The target is sarcosine oxidase from Pseudomonas, possibly a single domain of it.

Target sequence: MIRFDTPPSVSLCTLEDLTDLARAGFRGTQTAEYLTSRGFSLPDAPNRAVTQPDGSHVARLSQTEYLLLGSRLDQGQRIADEEARWEQDHSANYLLPREDSHAWLQLSGSCIAQVMAKLCGVDLRPQAFGPGSVAQTSAARINVIVINLGVEAAPCVQILFDRASLAYFKSAMLDAMTEFGGRALEN

Starting minibinder sequence: QRERQRELDDKMAELAMKAYEAYKKKDLKEYKKAWRELYKLYYEFGDIFDSADEYLNRFFEYLDRFQ

Computed backbone of the complex, before any changes:
Amino acid sequence: MIRFDTPPSVSLCTLEDLTDLARAGFRGTQTAEYLTSRGFSLPDAPNRAVTQPDGSHVARLSQTEYLLLGSRLDQGQRIADEEARWEQDHSANYLLPREDSHAWLQLSGSCIAQVMAKLCGVDLRPQAFGPGSVAQTSAARINVIVINLGVEAAPCVQILFDRASLAYFKSAMLDAMTEFGGRALEN
Amino acid sequence: QRERQRELDDKMAELAMKAYEAYKKKDLKEYKKAWRELYKLYYEFGDIFDSADEYLNRFFEYLDRFQ
Repeated sequence: MIRFDTPPSVSLCTLEDLTDLARAGFRGTQTAEYLTSRGFSLPDAPNRAVTQPDGSHVARLSQTEYLLLGSRLDQGQRIADEEARWEQDHSANYLLPREDSHAWLQLSGSCIAQVMAKLCGVDLRPQAFGPGSVAQTSAARINVIVINLGVEAAPCVQILFDRASLAYFKSAMLDAMTEFGGRALEN
Repeated sequence: QRERQRELDDKMAELAMKAYEAYKKKDLKEYKKAWRELYKLYYEFGDIFDSADEYLNRFFEYLDRFQ
């Protein structure tokens, strides 16, 4: 025998529920200036995302709208602080609260494109949907924001959608993952 | 459709006024409350719009009137 017996590989796709982690939206004609003054590195075009040194992400949803996503690295503190410190004197920059309205999942692992192909008509393979890409589309018949935040060694996408649809979408995702041996993180 | 559109317009105008007043008073708690109500309203009327962005654009049309 040339190598140790190993159990058959199962899909390494895992689903994590990030819905309780901090995030916030900002929108306005002066929002880019505002966020830059607060120390964020911004995408230079809509439907792009940039990861910050602290692990937070900034996604650009339109010319004037940004979505800030907290990171497990600091338990979302950087983004929670930013929402709490929003300076309401900027007439062309409005806070868009996202915590009460949106659910948030992360799909990680080697079968992301295969799982997402069962739910979404947009081509989410890495060659079509590379790191830092954003798609505002439909998955499992609901409107979603999908963001590729992976790197080569750790593929992942994050998905945001209507909070009331969390149970439905999570169930649809787990069903799509079954063929590939995927599982939810329970803790 | 016309009745649903009028009902939405009335509710958006009311929420825009609440959000704007909270914004002027620097009352983040009331500001977030108005936005929470706006997102709940999207559930009921969102099918009128092609996207959530178009829904929010309609709301900002009302909000901008308070300048």

Nothing here has been tested at the bench: all structures and effects on binding are model predictions.

Variant 1 introduces Asn57→Leu and Leu63→Tyr into the third helix of the starting binder, the initial reference. It is far less likely to bind, by the model. In the reference, Asn57 hydrogen-bonds to target Arg27 and Leu63 lies against target Tyr94, whereas the variant cannot be placed reliably on the target. Leucine cannot supply that hydrogen bond and tyrosine needs more room, so either change could be responsible.

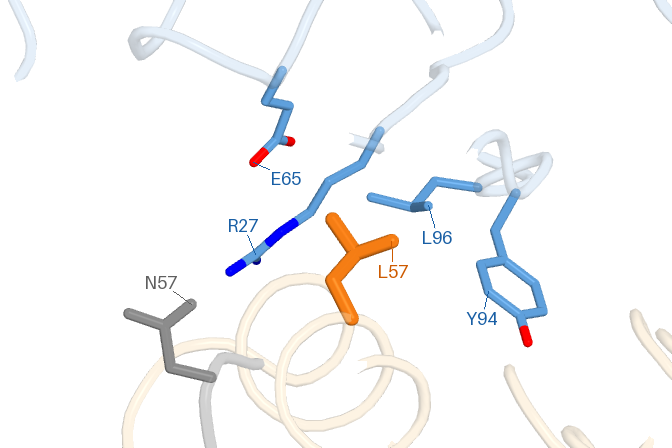
Asn57→Leu laid onto the earlier pose near target Arg27, Glu65, Tyr94 and Leu96, with the old side chain gray, the new one orange and target residues blue. The close-ups each come from a single predicted structure, whose polar contacts are dashed; the text counts only contacts that most of the models share.

Variant 2 carries Lys32→Ser and Arg36→Ala in the second helix, and the predicted effect is strongly negative. Lys32 forms a salt bridge with target Glu83, and Arg36 forms one with target Asp100. The short, neutral replacements can make neither, and no dependable pose emerges. This suggests that the acidic surface needs positive partners, though the two losses cannot be weighed separately.

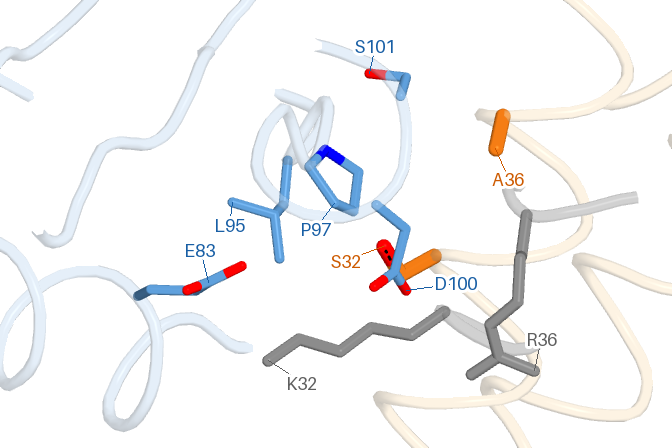
Lys32→Ser and Arg36→Ala with target Glu83, Leu95, Pro97, Asp100 and Ser101.

Variant 3, with Lys32→Asn and Tyr39→Asn, underperforms badly in silico. Asparagine offers neither the charge that pairs Lys32 with target Glu83 nor the broad ring that Tyr39 rests on target Ser101. Both probably help seat the second helix, but the modelled complex is too uncertain to show what the new residues do.

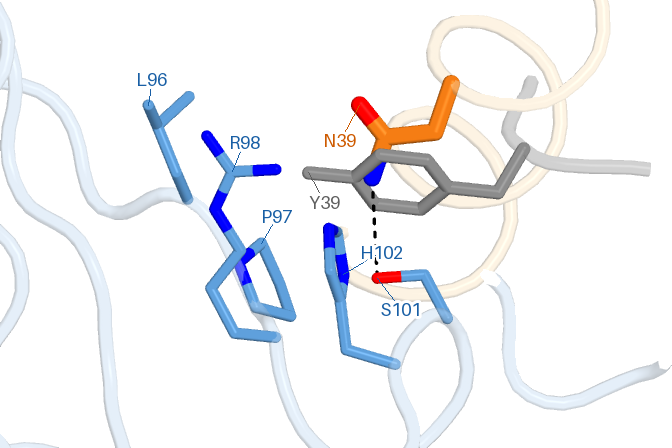
Tyr39→Asn beside target Leu96, Pro97, Arg98, Ser101 and His102.

Variant 4 makes the single substitution Gln67→Leu at the binder's C-terminus. It is predicted to boost binding and becomes the reference. The glutamine has no persistent partner, while the leucine packs against target Tyr94. Covering more of that aromatic ring with a nonpolar side chain plausibly outweighs the contact lost between binder Tyr43 and target Ala164.

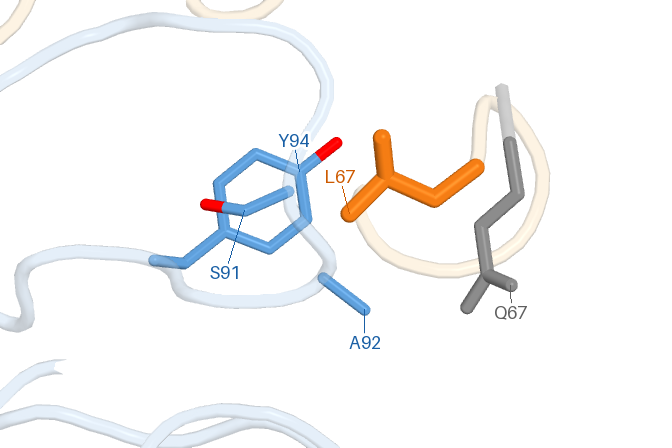
Gln67→Leu near target Ser91, Ala92 and Tyr94, with the old binder laid onto the new pose.

Variant 5 combines Leu28→Ala in the second helix with Phe60→Leu in the third and is inferior by the score. Leu28 contacts target Ala84 and Trp86, but alanine only grazes Trp86. Leu60 keeps the phenylalanine's contacts with target Arg27 and Leu96 while losing Tyr94. Binder Lys32 trades its salt bridge with target Glu83 for a backbone hydrogen bond, and the backbone hydrogen bonds from binder Asp27 to target Gln88 and binder Ala52 to target Asp162 disappear. A new salt bridge between binder Asp64 and target Arg27 apparently cannot offset these losses and the thinner packing.

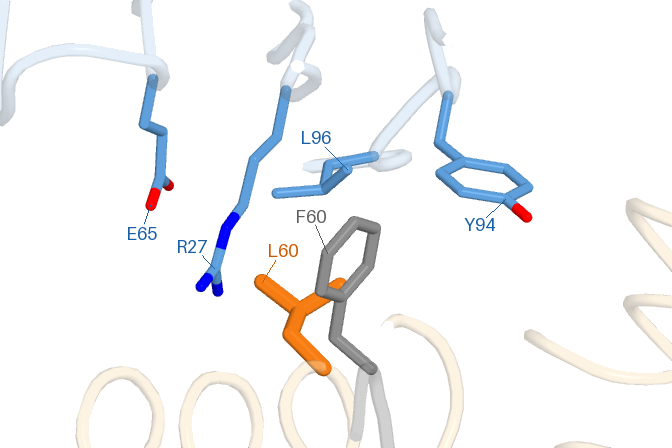
Phe60→Leu with target Arg27, Glu65, Tyr94 and Leu96.

Variant 6 places Lys26→Val in the loop between the first two helices, and the predicted effect is negative. Lysine lies along target Gln88, which valine scarcely reaches, and neighboring binder Asp27 loses its backbone hydrogen bond to the same residue. A short, β-branched side chain may suit both the reach and the shape of this turn poorly.

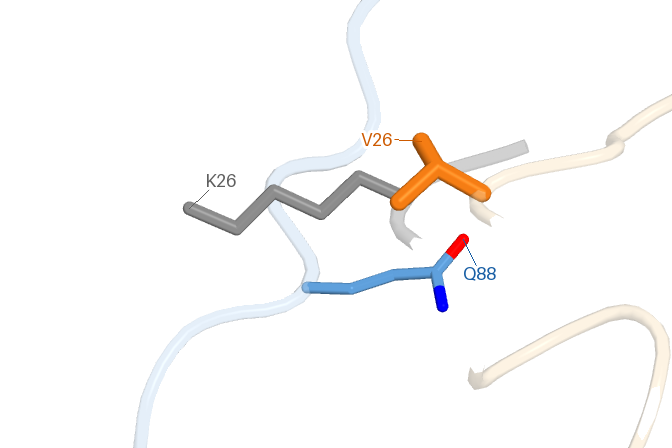
Lys26→Val next to target Gln88.

Variant 7 puts Asp53→Pro and Asp64→Pro into the third helix. By the model, it is much less likely to bind. Asp53 forms a salt bridge with target Arg98 and a hydrogen bond with target His102, while Asp64 only brushes target Tyr94. The variant has no reliable pose. Proline removes the charges and lacks the backbone NH used in helical hydrogen bonding, so distortion of the helix may compound the lost contacts.

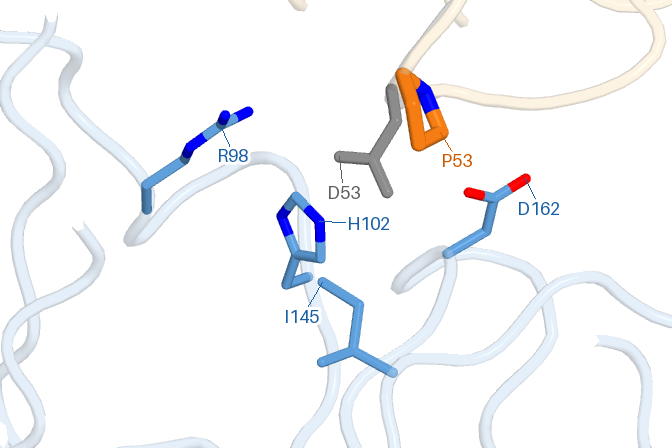
Asp53→Pro laid onto the earlier pose near target Arg98, His102, Ile145 and Asp162.

Variant 8 pairs Arg36→Lys with Leu56→Glu in the third helix. It outperforms the reference in silico and replaces it. Arg36, by now only in marginal contact with target Asp100, gives way to a lysine that forms a salt bridge there. Leu56 hardly meets target Arg98 and Ser101, whereas glutamate forms a salt bridge with Arg98. The two charge pairs appear to outweigh the closeness of Glu56 to the like-charged target Glu65 and the loss of hydrogen bonds from binder Asp27, Ala52 and Asp53. Neither substitution can be credited alone.

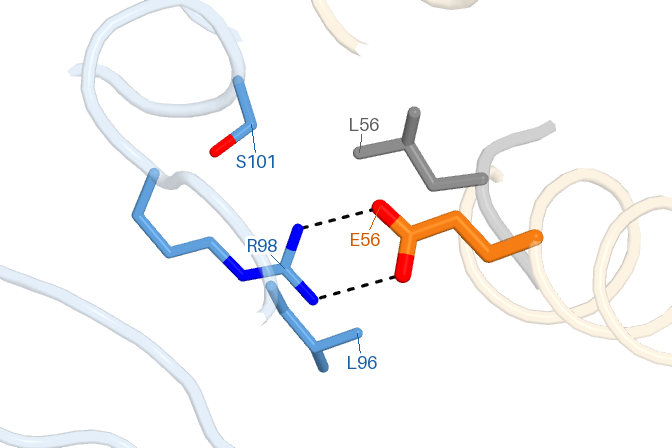
Leu56→Glu with target Leu96, Arg98 and Ser101.

In variant 9, Lys32→Phe and Glu56→Met are predicted to diminish binding. Position 32 gives up salt bridges with target Glu83 and Glu99 to pack against target Leu95, Leu96 and Pro97. Position 56 exchanges its salt bridge with target Arg98 for packing on target Arg27. The binder shifts, gaining contacts through Trp35, Lys36 and Asp53 but losing some made by Tyr23, Leu28 and Tyr31. The added nonpolar contact seems a poor substitute for charge pairs that may hold the helices in register.

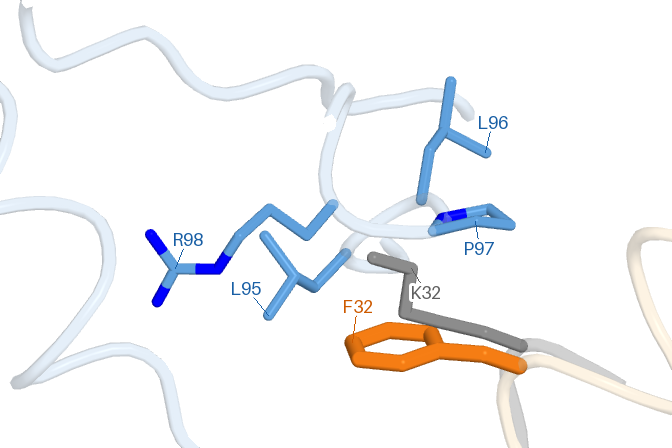
Lys32→Phe near target Leu95, Leu96, Pro97 and Arg98, with the old binder laid onto the new pose.

Variant 10, carrying Trp35→Phe and Lys36→Arg in the second helix, is inferior by the score. Phenylalanine retains the tryptophan's contacts with target Leu96 and Pro97, and arginine keeps the salt bridge to target Asp100 while adding one to Glu99. The contacts at these positions therefore do not explain the result. The smaller ring may cover less surface, and binder Tyr42 also loses a hydrogen bond to target Asp162.

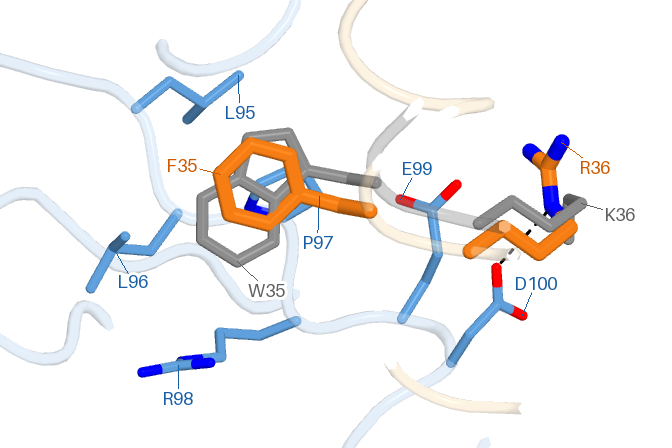
Trp35→Phe and Lys36→Arg along target Leu95 to Asp100.

Variant 11 brings together Tyr42→Arg in the second helix and Phe60→Tyr. It is more likely to bind, by the model, and is carried forward as the reference. Arginine turns the hydrogen bond with target Asp162 into a salt bridge. Tyr60 still packs against target Arg27 and Leu96, leaves Tyr94, and gains a hydrogen bond to Arg98, presumably through its hydroxyl. Binder Ala52 now contacts target Asp162, and binder Glu56 is no longer close to target Glu65. Binder Asp64 pairs with target Arg27 as Asn57 releases it, and binder Tyr23 loses target Tyr94. Better polar matching is a likely explanation, although the share of each substitution is unknown.

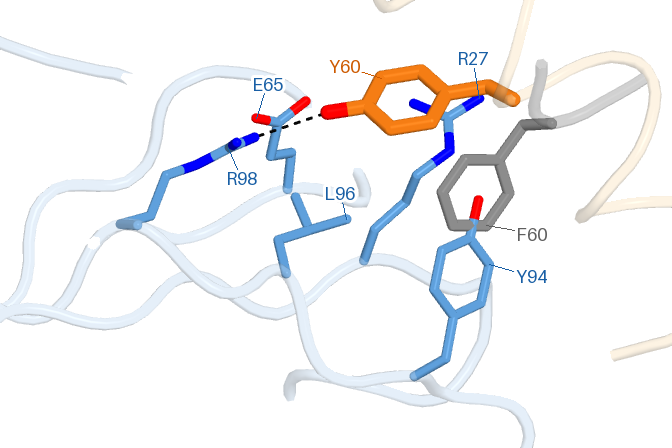
Phe60→Tyr with target Arg27, Glu65, Tyr94, Leu96 and Arg98.

Variant 12 has only Leu28→Ile and underperforms in silico. Leucine rests on target Ala84, while isoleucine contacts target Trp86 and Leu95 instead. These contacts give no obvious reason for the decline. Side-chain shape may matter, or the helix may accommodate β-branching less well.

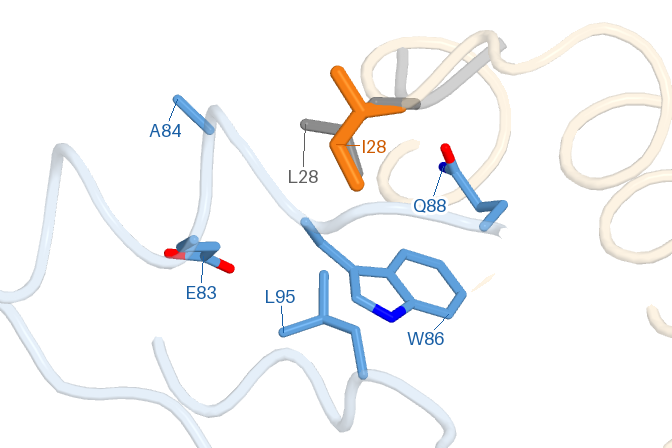
Leu28→Ile among target Glu83, Ala84, Trp86, Gln88 and Leu95.

Variant 13 combines Lys36→Leu and Tyr39→Phe, with a large negative predicted effect. Leucine forfeits the lysine's salt bridges to target Glu99 and Asp100, keeping only a glancing contact with the latter. Phenylalanine still packs against target Asp100 and Ser101 but lacks the tyrosine's hydrogen bond to Arg98. The pose moves, and binder Lys32, Ala52 and Tyr60 lose target Glu99, Asp162 and Leu96, respectively. Polar anchoring to the target's Arg98–Asp100 stretch thus appears to support the wider interface.

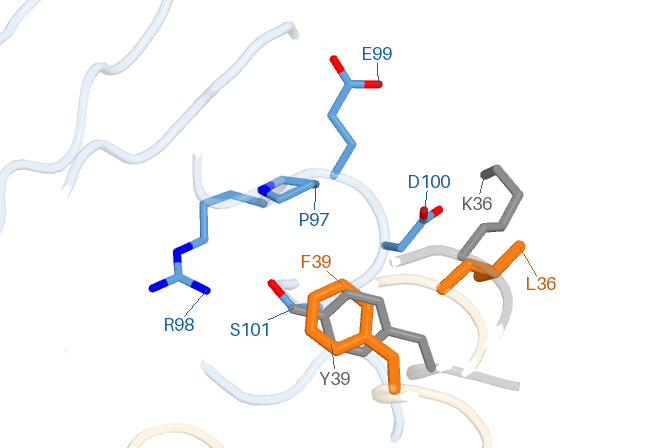
Tyr39→Phe and Lys36→Leu along target Pro97 to Ser101.

Variant 14, with Glu56→Gln and Leu63→Gln, is about level with the reference by the score and is not adopted. Gln56 holds target Arg98 by a hydrogen bond in place of the salt bridge. Gln63 preserves the leucine's packing on target Tyr94 and adds a hydrogen bond to Arg27. Binder Tyr23 also packs against target His90 and hydrogen-bonds to the backbones of His90 and Ser91. Both positions may tolerate glutamine, or gains and losses may cancel.

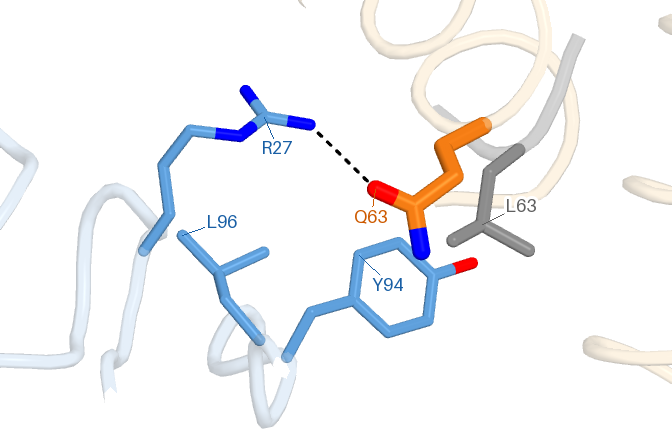
Leu63→Gln with target Arg27, Tyr94 and Leu96.

Variant 15 makes the single change Asn57→Asp and is predicted to diminish binding sharply. The asparagine has no lasting target contact in this reference, and aspartate forms a salt bridge with target Arg27. However, binder Asp64 loses its own bridge to that arginine, and binder Tyr60 loses its hydrogen bond to target Arg98 while regaining Tyr94. Asp57 may compete for Arg27 and disturb the surrounding network, so a new salt bridge need not be a net gain.

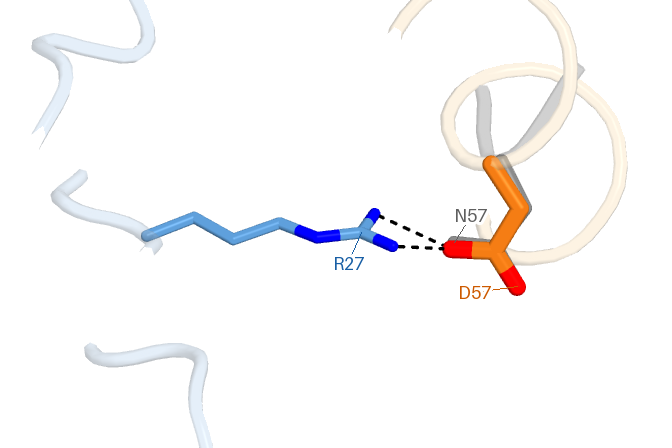
Asn57→Asp beside target Arg27, with the old binder laid onto the new pose.

Variant 16, Leu28→Pro, is far inferior by the score. Proline gives up the contact with target Ala84 and only skims target Trp86 and Gln88. Binder Lys32 loses its salt bridge with target Glu99, and binder Tyr39 its hydrogen bond to target Arg98. New packing of binder Tyr23 on target Tyr94 and binder Lys32 on target Leu95 does not appear to compensate. As with alanine and isoleucine, losing leucine's fit against Ala84 may unsettle this end of the helix.

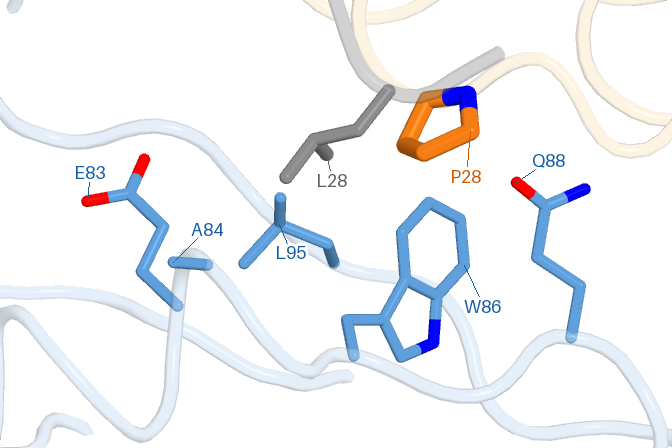
Leu28→Pro among target Glu83, Ala84, Trp86, Gln88 and Leu95.

The best design overall is variant 11, which carries Arg36→Lys, Tyr42→Arg, Leu56→Glu, Phe60→Tyr and Gln67→Leu. By the model, it is far more likely to bind than the starting design, and its interface is predicted with confidence.

Final sequence: QRERQRELDDKMAELAMKAYEAYKKKDLKEYKKAWKELYKLRYEFGDIFDSADEYENRFYEYLDRFL

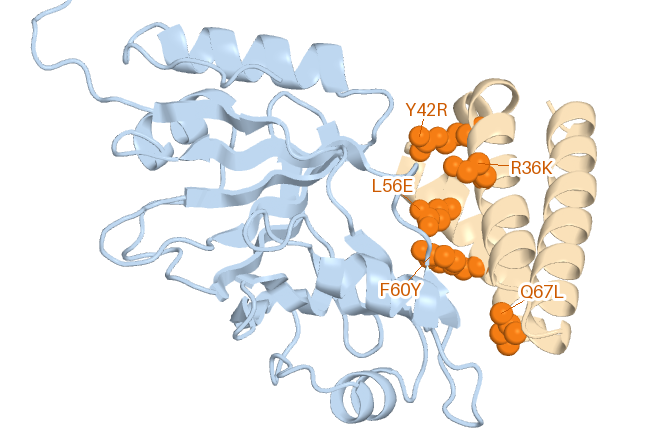
The final complex, with the target pale blue, the binder pale orange and the side chains that differ from the start as orange spheres.

For this target, the predictions favor aromatic and leucine packing bordered by matched charges. Binder Tyr23, Tyr31 and Trp35 cover target Trp86 and Leu95–Pro97, with Tyr31 also hydrogen-bonding to the Leu95 backbone. Leucine is preferred at binder position 28 against target Ala84 and at 67 against target Tyr94, and the long Lys26 side chain suits target Gln88. Binder position 63 also meets Tyr94, with leucine or possibly glutamine.

The favored designs present positive side chains at binder positions 32, 36 and 42, facing target Glu83, Glu99, Asp100 and Asp162. Target Arg98 is met by a hydrogen-bond acceptor at 56, glutamate or perhaps glutamine, and by tyrosines at 39 and 60, while binder Asp64 pairs with target Arg27. Much of this evidence comes from paired substitutions and is less certain for any one position. The predictions disfavor neutral residues at 32 and 36, reduced side chains at the packing positions, prolines in the binding helices, and an aspartate at 57 that competes for target Arg27.